A helical minibinder against an archaeal ZPR1-type protein

The starting design is an 82-residue minibinder that lays its first and third helices against a zinc finger ZPR1-type domain-containing protein from Archaea.

Target: MDSIKNQKCPFCLKNSATLSEDEKNIKEVGKVFILKLKCDACGINTQEVEIEGNKKPKVEFKVKNQNDLKKQIIKSSSAIIKIPELKISIKPTENSVGDITTVQEFIDNLIKYIQETNEISSNEYKKSEKLLDELDAAKENNGNITLIIEDKEGNSAIV

Starting binder: QNLGLQAFAILVLAAFARRLRRRLRANAGSGSLSDEDILEEVLEEIKEEYGEKIEELFDALADLFEAAFERLVRRARRRQRQ

In silico complex, binder last:
């Protein structure tokens, strides 16, 4: 990884920004570039990923067993992630970042997000509880879900 | 698609880096452009694509990319030799 530190932050204008680039070779995907911008003065902390080579605008992956939970999800900040069995569609928001996680980390993060949303609004509590049970089942190898990633720029994969 | 200011910033910087990598590869074949010419072409191309949306933020991002340019070029050239 190579970085430049103490640069003028494009948001707060203080000389506290770090721009970093990393390059990884991920099996079955090839080169993946990770670009990060961080400023400790104003709290900006964001990143993006790019896949070099064969870019697929739609990726589909079935989670069937424990080894599948260890697979890596590469997603750009523009990716839409769907779980059709659960009628879930996760669209990019203003805080979306590019990331590389395991399937298990993705499921864990989704569970946390749903739990936090429940605490704010309870009008769909029963639907959320069933959804959490199904996500827990998928994580514990007791259910099957399909992850679909739609990314027009082709910077997403599951491997 | 709803992209916040942080998402816009990193997308622009990623676009700069991607376009730089493409131009360095193309120039290695025919070899006619200086590093300064490559930088100017990358800045103009990304400005045409993104520059109207949030002009002050874009200009600050372009300045940040310029600060990183020499390190990104050296890193990309080392990758080509490997």
């Amino acid at each position: 990884m190579d970085s430049i530190k103490n640069q003028k932050c494009p948001f707060c204008l203080k000389n506290s920004a770090t721009l970093s680039e990393d390059e990884k070779n991920i099996k079955e995907v090839g080169k993946v570039f990770i670009l990060k911008l961080k400023c400790d003065a104003c709290g900006i902390n964001t990143q993006e990923v790019e896949i070099e080579g064969n870019k697929k605008p739609k990726v589909e992956f079935k989670v069937k067993n424990q080894n599948d939970l260890k697979k890596q999800i590469i997603k750009s900040s523009s990716a839409i992630i769907k779980i059709p069995e659960l009628k879930i569609s996760i669209k990019p928001t203003e805080n979306s970042v590019g990331d590389i996680t395991t399937v298990q980390e993705f499921i864990d993060n989704l569970i946390k997000y749903i739990q936090e949303t429940n605490e704010i609004s309870s009008n769909e509590y029963k639907k959320s509880e069933k959804l959490l049970d199904e996500l827990d089942a998928a994580k514990e190898n007791n259910g099957n879900i399909t992850l679909i990633i739609e990314d027009k720029e082709g910077n997403s994969a599951i491997v | 698609q709803n992209l916040g200011l942080q998402a816009f910033a990193i997308l622009v910087l990623a676009a700069f880096a991607r376009r730089l990598r493409r131009r360095l590869r193309a120039n290695a074949g025919s070899g006619s452009l200086s590093d300064e010419d490559i930088l100017e072409e990358v800045l103009e191309e990304i400005k045409e694509e993104y520059g109207e949306k949030i002009e002050e933020l874009f200009d600050a991002l372009a300045d940040l990319f310029e600060a990183a340019f020499e390190r990104l070029v050296r890193r990309a050239r080392r990758r080509q030799r490997q």

Helix 1 runs from the target's Phe11 across its strands to Glu50 and Glu52. Helix 3 covers the target's Pro10 and Ile4, then presents arginines to Asp2, Glu21 and Glu23. No binder here has been made or tested, so structures and binding effects are all computed. Mutations are always in the binder, and each variant is compared with the baseline, the best design so far.

1. Does Ile10Trp bring stronger binding than the starting design? No, predicted binding weakens, and the baseline stays. The binder's isoleucine nestles among target Leu35, Lys36, Thr46, Gln47 and Glu48. With tryptophan, the binder cannot be placed reliably, which suggests that the indole is too bulky for this site.

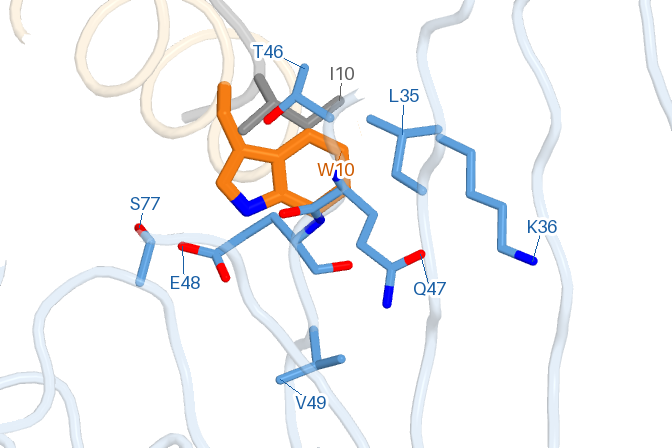
Ile10Trp, overlaid on the earlier pose near target Leu35, Thr46 and Glu48, with the old side chain gray, the new one orange and target residues blue. Only one of the repeated predictions is pictured each time, with dashes for its possible hydrogen bonds; the text follows the consensus of the predictions, so the two can differ.

2. Should the Arg71Met variant bind worse than the baseline? No, it is predicted to bind far better, and becomes the baseline. Arginine makes a salt bridge to target Asp2 and a hydrogen bond to the Ser3 backbone. Methionine gives up both, but keeps the packing on Asp2 and Ile4 and reaches Ser20 and Glu21. A flexible nonpolar chain may suit this strand surface better than a charge, though contacts also shift elsewhere.

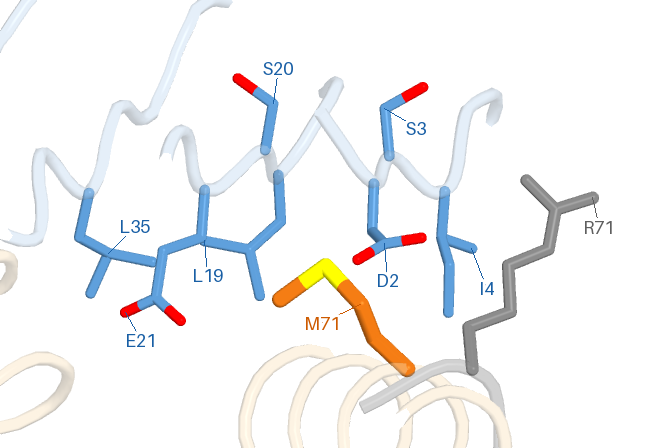
Arg71Met beside target Asp2, Ile4, Ser20 and Glu21.

3. Is complex formation favoured or disfavoured by Arg21Met? Strongly disfavoured in the prediction, so the mutation is dropped. This arginine bridges target Glu21 and Glu50 while lying against Phe33, whereas methionine holds no lasting contact. The same swap that helped on helix 3 here removes a charge that appears to anchor helix 1.

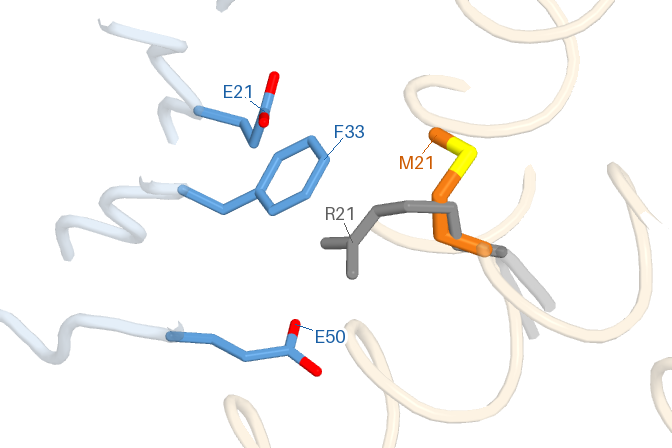
Arg21Met with target Glu21, Phe33 and Glu50.

4. How does Leu57Met affect binding? Very unfavourably: predicted binding suffers greatly, and leucine stays. In the baseline, leucine has no persistent contact with the target, while methionine reaches target Phe11. That added contact does not explain the loss.

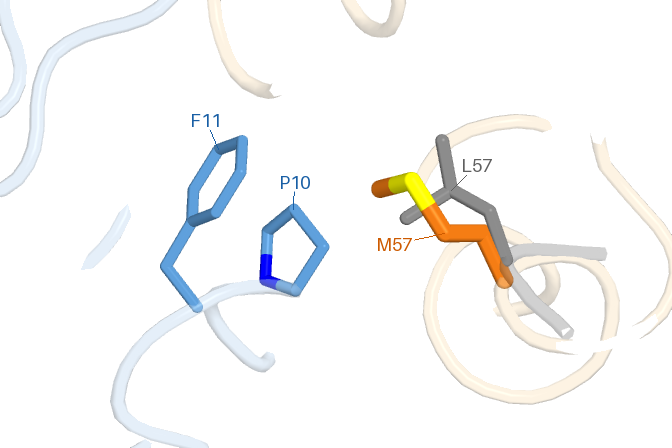
Leu57Met near target Pro10 and Phe11.

5. Does Gln6Glu strengthen binding? No, predicted binding roughly matches the baseline, which is retained. Both side chains rest against target Phe11 and Ile44, so their shared shape seems to matter more than charge.

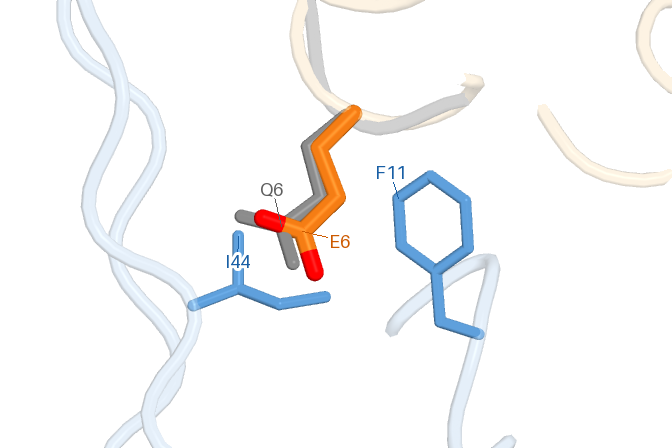
Gln6Glu beside target Phe11 and Ile44.

6. Should Leu72Gln make the binder bind worse? Yes, it is expected to bind worse, and is set aside. Leucine only grazes target Glu21, and glutamine forms a hydrogen bond to it. Meanwhile, the binder's Arg79 loses its salt bridge to target Glu23, a loss that may outweigh the new bond.

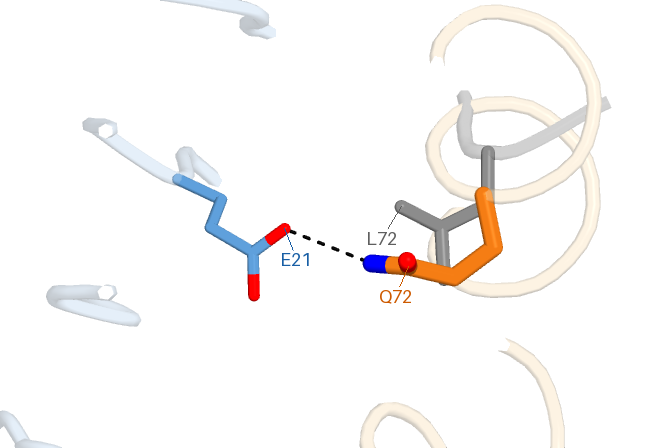
Leu72Gln beside target Glu21.

7. Does Leu13Phe favour or disfavour the complex? It heavily disfavours the modelled complex, so leucine remains. Leucine lightly brushes target Leu19, Leu35 and Leu37. That greasy patch might seem to invite a larger residue, yet phenylalanine leaves the binding pose uncertain, perhaps because its rigid ring lacks room.

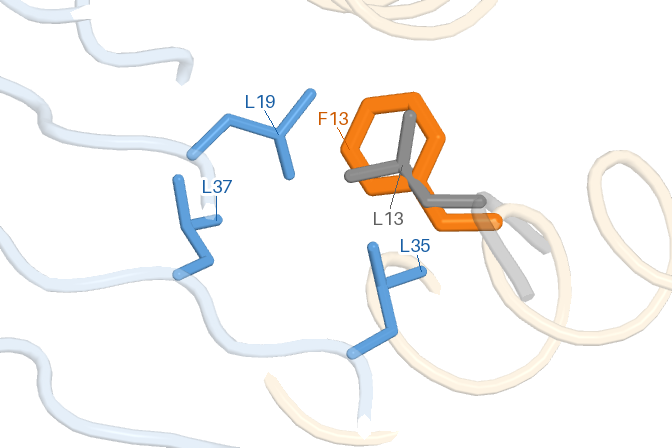
Leu13Phe near target Leu19, Leu35 and Leu37.

8. What does Ala9Trp do to binding? Predicted binding suffers badly, and alanine is kept. Alanine sits against target Phe11, and tryptophan touches Pro10 as well. However, the binder's Leu61 loses target Pro10 and its Ile10 loses target Lys36. The large ring probably displaces its neighbours from their own contacts.

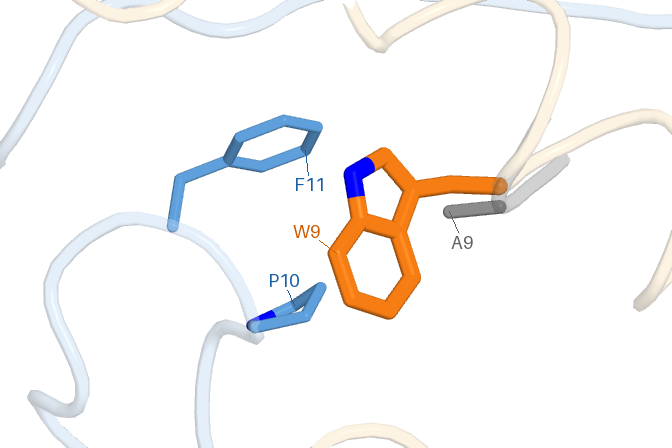
Ala9Trp against target Pro10 and Phe11.

9. Does Leu3Lys bring stronger binding? Yes, stronger binding is predicted, and this variant becomes the baseline. Leucine scarcely meets target Glu94, while lysine lies against neighbouring Asn95. A positive, water-compatible side chain plausibly suits this polar, acidic loop, although no salt bridge appears.

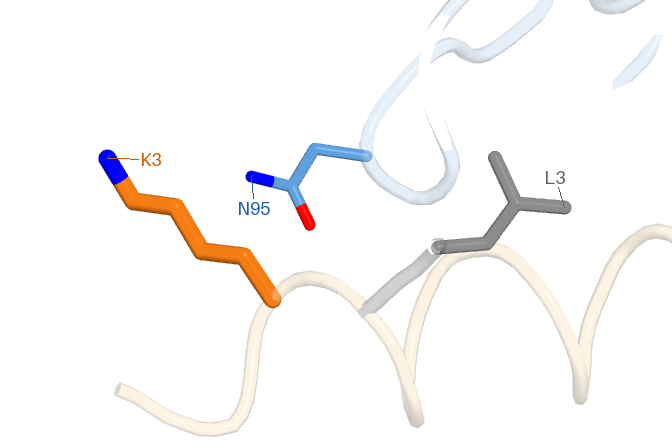
Leu3Lys beside target Asn95, with the old binder overlaid on the new pose.

10. Should we expect Gly4Ala to bind worse? No, it should bind about the same, so glycine stays. The backbone hydrogen bond to target Asn95 survives, and the added methyl touches Glu94. There seems to be room for it, but little to gain.

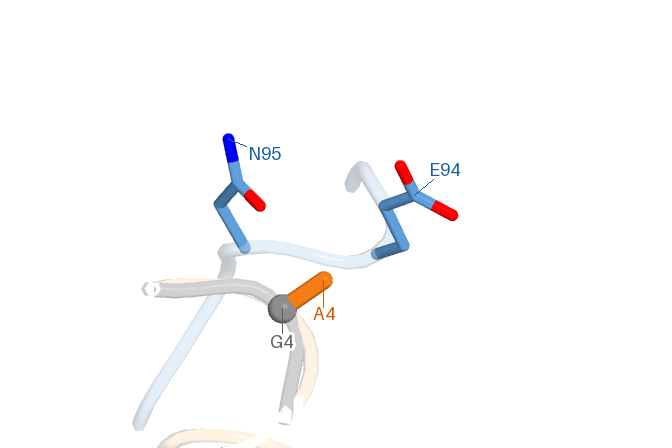
Gly4Ala beside target Glu94 and Asn95.

11. Is complex formation favoured or disfavoured by Gly4Arg/Ala67Glu/Leu72Ala? Strongly disfavoured in the model, and none of the three is kept. In the baseline, Gly4 bonds through its backbone to target Asn95, Ala67 fits against target Ile4 and Gln7, and Leu72 skims target Glu21. The variant has no dependable pose. Long charged chains may crowd the first two sites, but no single mutation can be blamed.

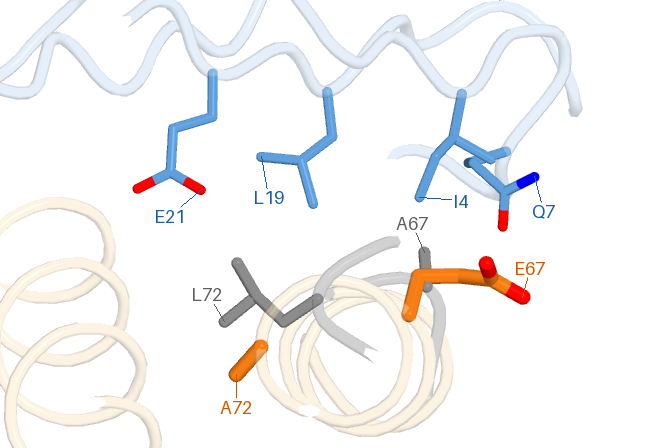
Ala67Glu and Leu72Ala with target Ile4, Gln7 and Glu21.

12. What is the effect of Arg21Phe? It is very unfavourable to predicted binding, so arginine stays. A ring could in principle stack on target Phe33, but it cannot pair with Glu21 and Glu50, and no trustworthy pose emerges. Both uncharged replacements here fare badly, pointing to the salt bridges as what matters.

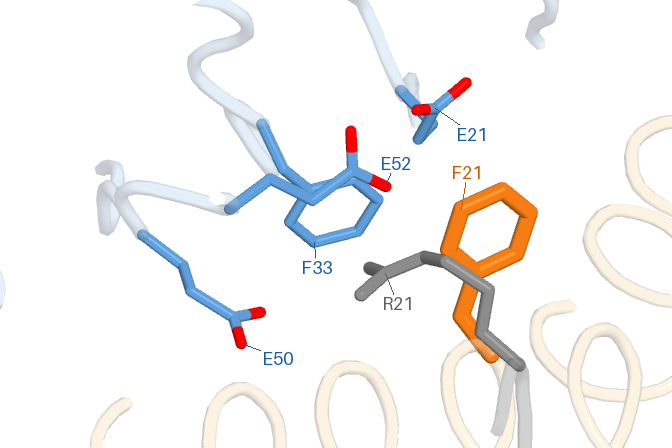
Arg21Phe among target Glu21, Phe33, Glu50 and Glu52.

13. Does Leu5Gln/Leu11Arg/Tyr50Phe strengthen binding? Yes, predicted binding is stronger, and all three enter the baseline. Gln5 rests on target Phe11 as leucine did, and binder position 50, in helix 2, makes no regular target contact either way. Leu11 only brushed target Ser77, whereas Arg11 packs against it and hydrogen-bonds to the backbone of target Glu94 and Ser96. Arginine's reach and hydrogen-bond donors suit such a loop, but its contribution is not isolated from the other two.

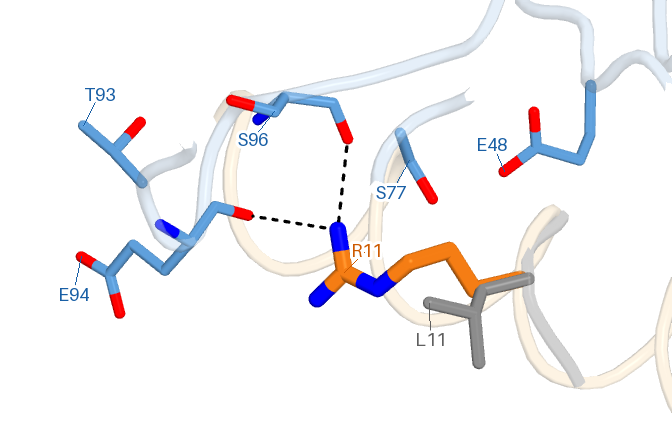
Leu11Arg with target Ser77, Glu94 and Ser96.

14. Should the Gln1Asn variant bind worse? No, it is expected to bind about as well, and the baseline holds. Glutamine has no settled partner, while asparagine hydrogen-bonds to target Glu94. A bond at an exposed chain end may offer little over bonding to water.

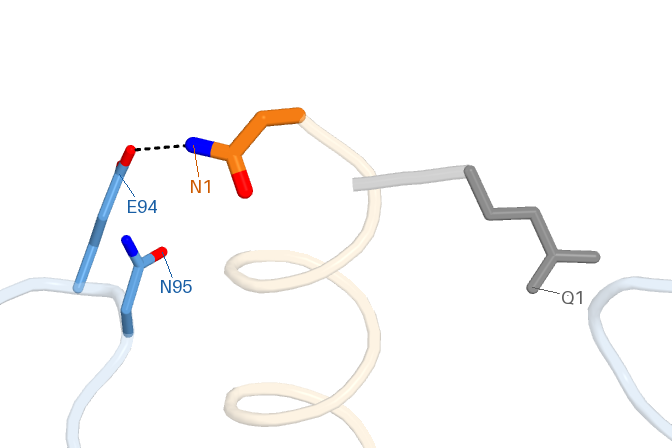
Gln1Asn near target Glu94 and Asn95, with the old binder overlaid on the new pose.

15. Does Arg25His favour or disfavour the complex? Neither: its predicted formation is essentially unaffected, and arginine remains. Histidine gives up the salt bridge to target Glu52 and finds no replacement. This pairing at the edge of the interface appears dispensable.

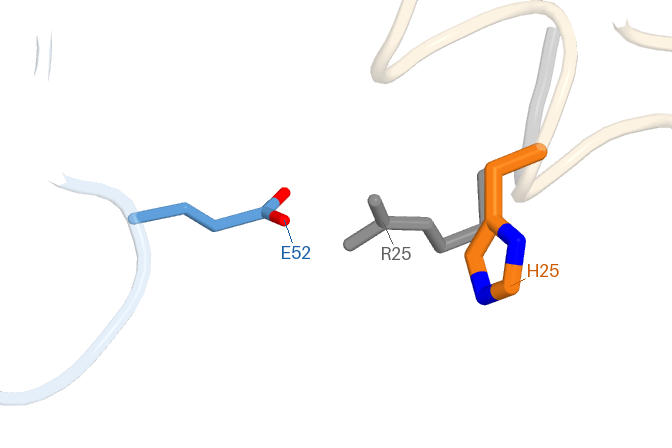
Arg25His near target Glu52.

16. How does Glu70Asp affect binding? It is neutral, with predicted binding little altered, so glutamate stays. Glutamate leans on target Ile4, which the shorter aspartate hardly reaches. That contact apparently contributes little.

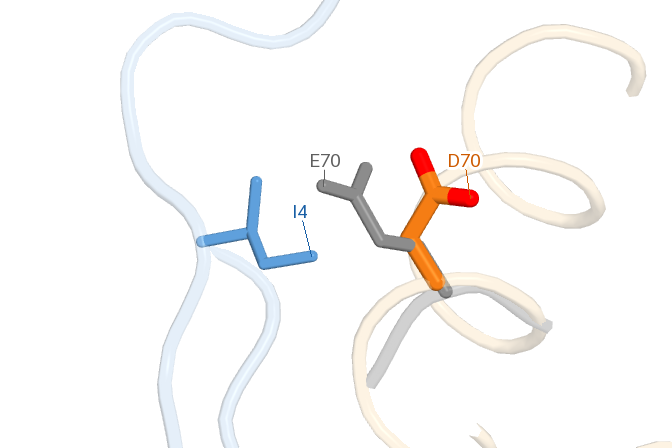
Glu70Asp beside target Ile4.

The best design overall is the variant from paragraph 13, carrying Leu3Lys/Leu5Gln/Leu11Arg/Tyr50Phe/Arg71Met. Its interface is modelled with confidence, and it is predicted to bind far better than the start.

Final binder: QNKGQQAFAIRVLAAFARRLRRRLRANAGSGSLSDEDILEEVLEEIKEEFGEKIEELFDALADLFEAAFEMLVRRARRRQRQ

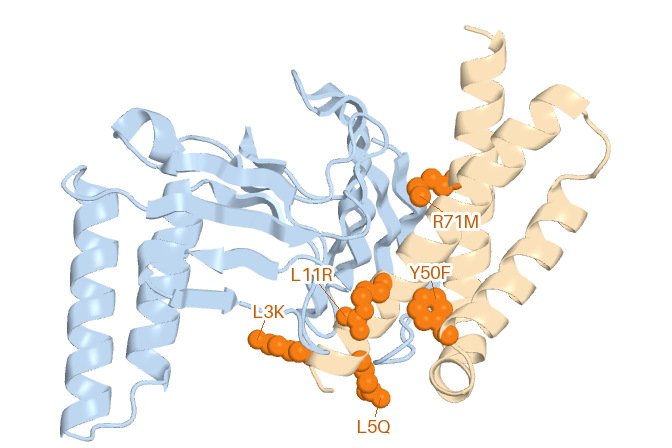
The whole final complex, with the target pale blue, the binder pale orange and side chains that differ from the start as orange spheres.

What, then, does this target want? On helix 1, the predictions favour a small residue at position 9 against target Phe11, and moderate aliphatic chains at 10 and 13 over the strands around target Leu35. They favour arginine at 21, between target Glu21 and Glu50. Toward the target's Glu94 to Ser96 loop, they favour lysine at 3 and possibly arginine at 11, which was tried only in combination.

On helix 3, they favour methionine at 71 against target Ile4 and Ser20, and leucine at 57 and 72. The binder's Ala60, Leu61 and Leu64 cover target Pro10, while its Arg75, Arg78 and Arg79 pair with the acidic patch of target Asp2, Glu21 and Glu23, although these positions were never varied.

The predictions argue against large aromatics at binder positions 9, 10 and 13, and against removing the charge at 21. They also caution against judging a mutation by one added contact, since a new touch or hydrogen bond can accompany unchanged or weaker modelled binding.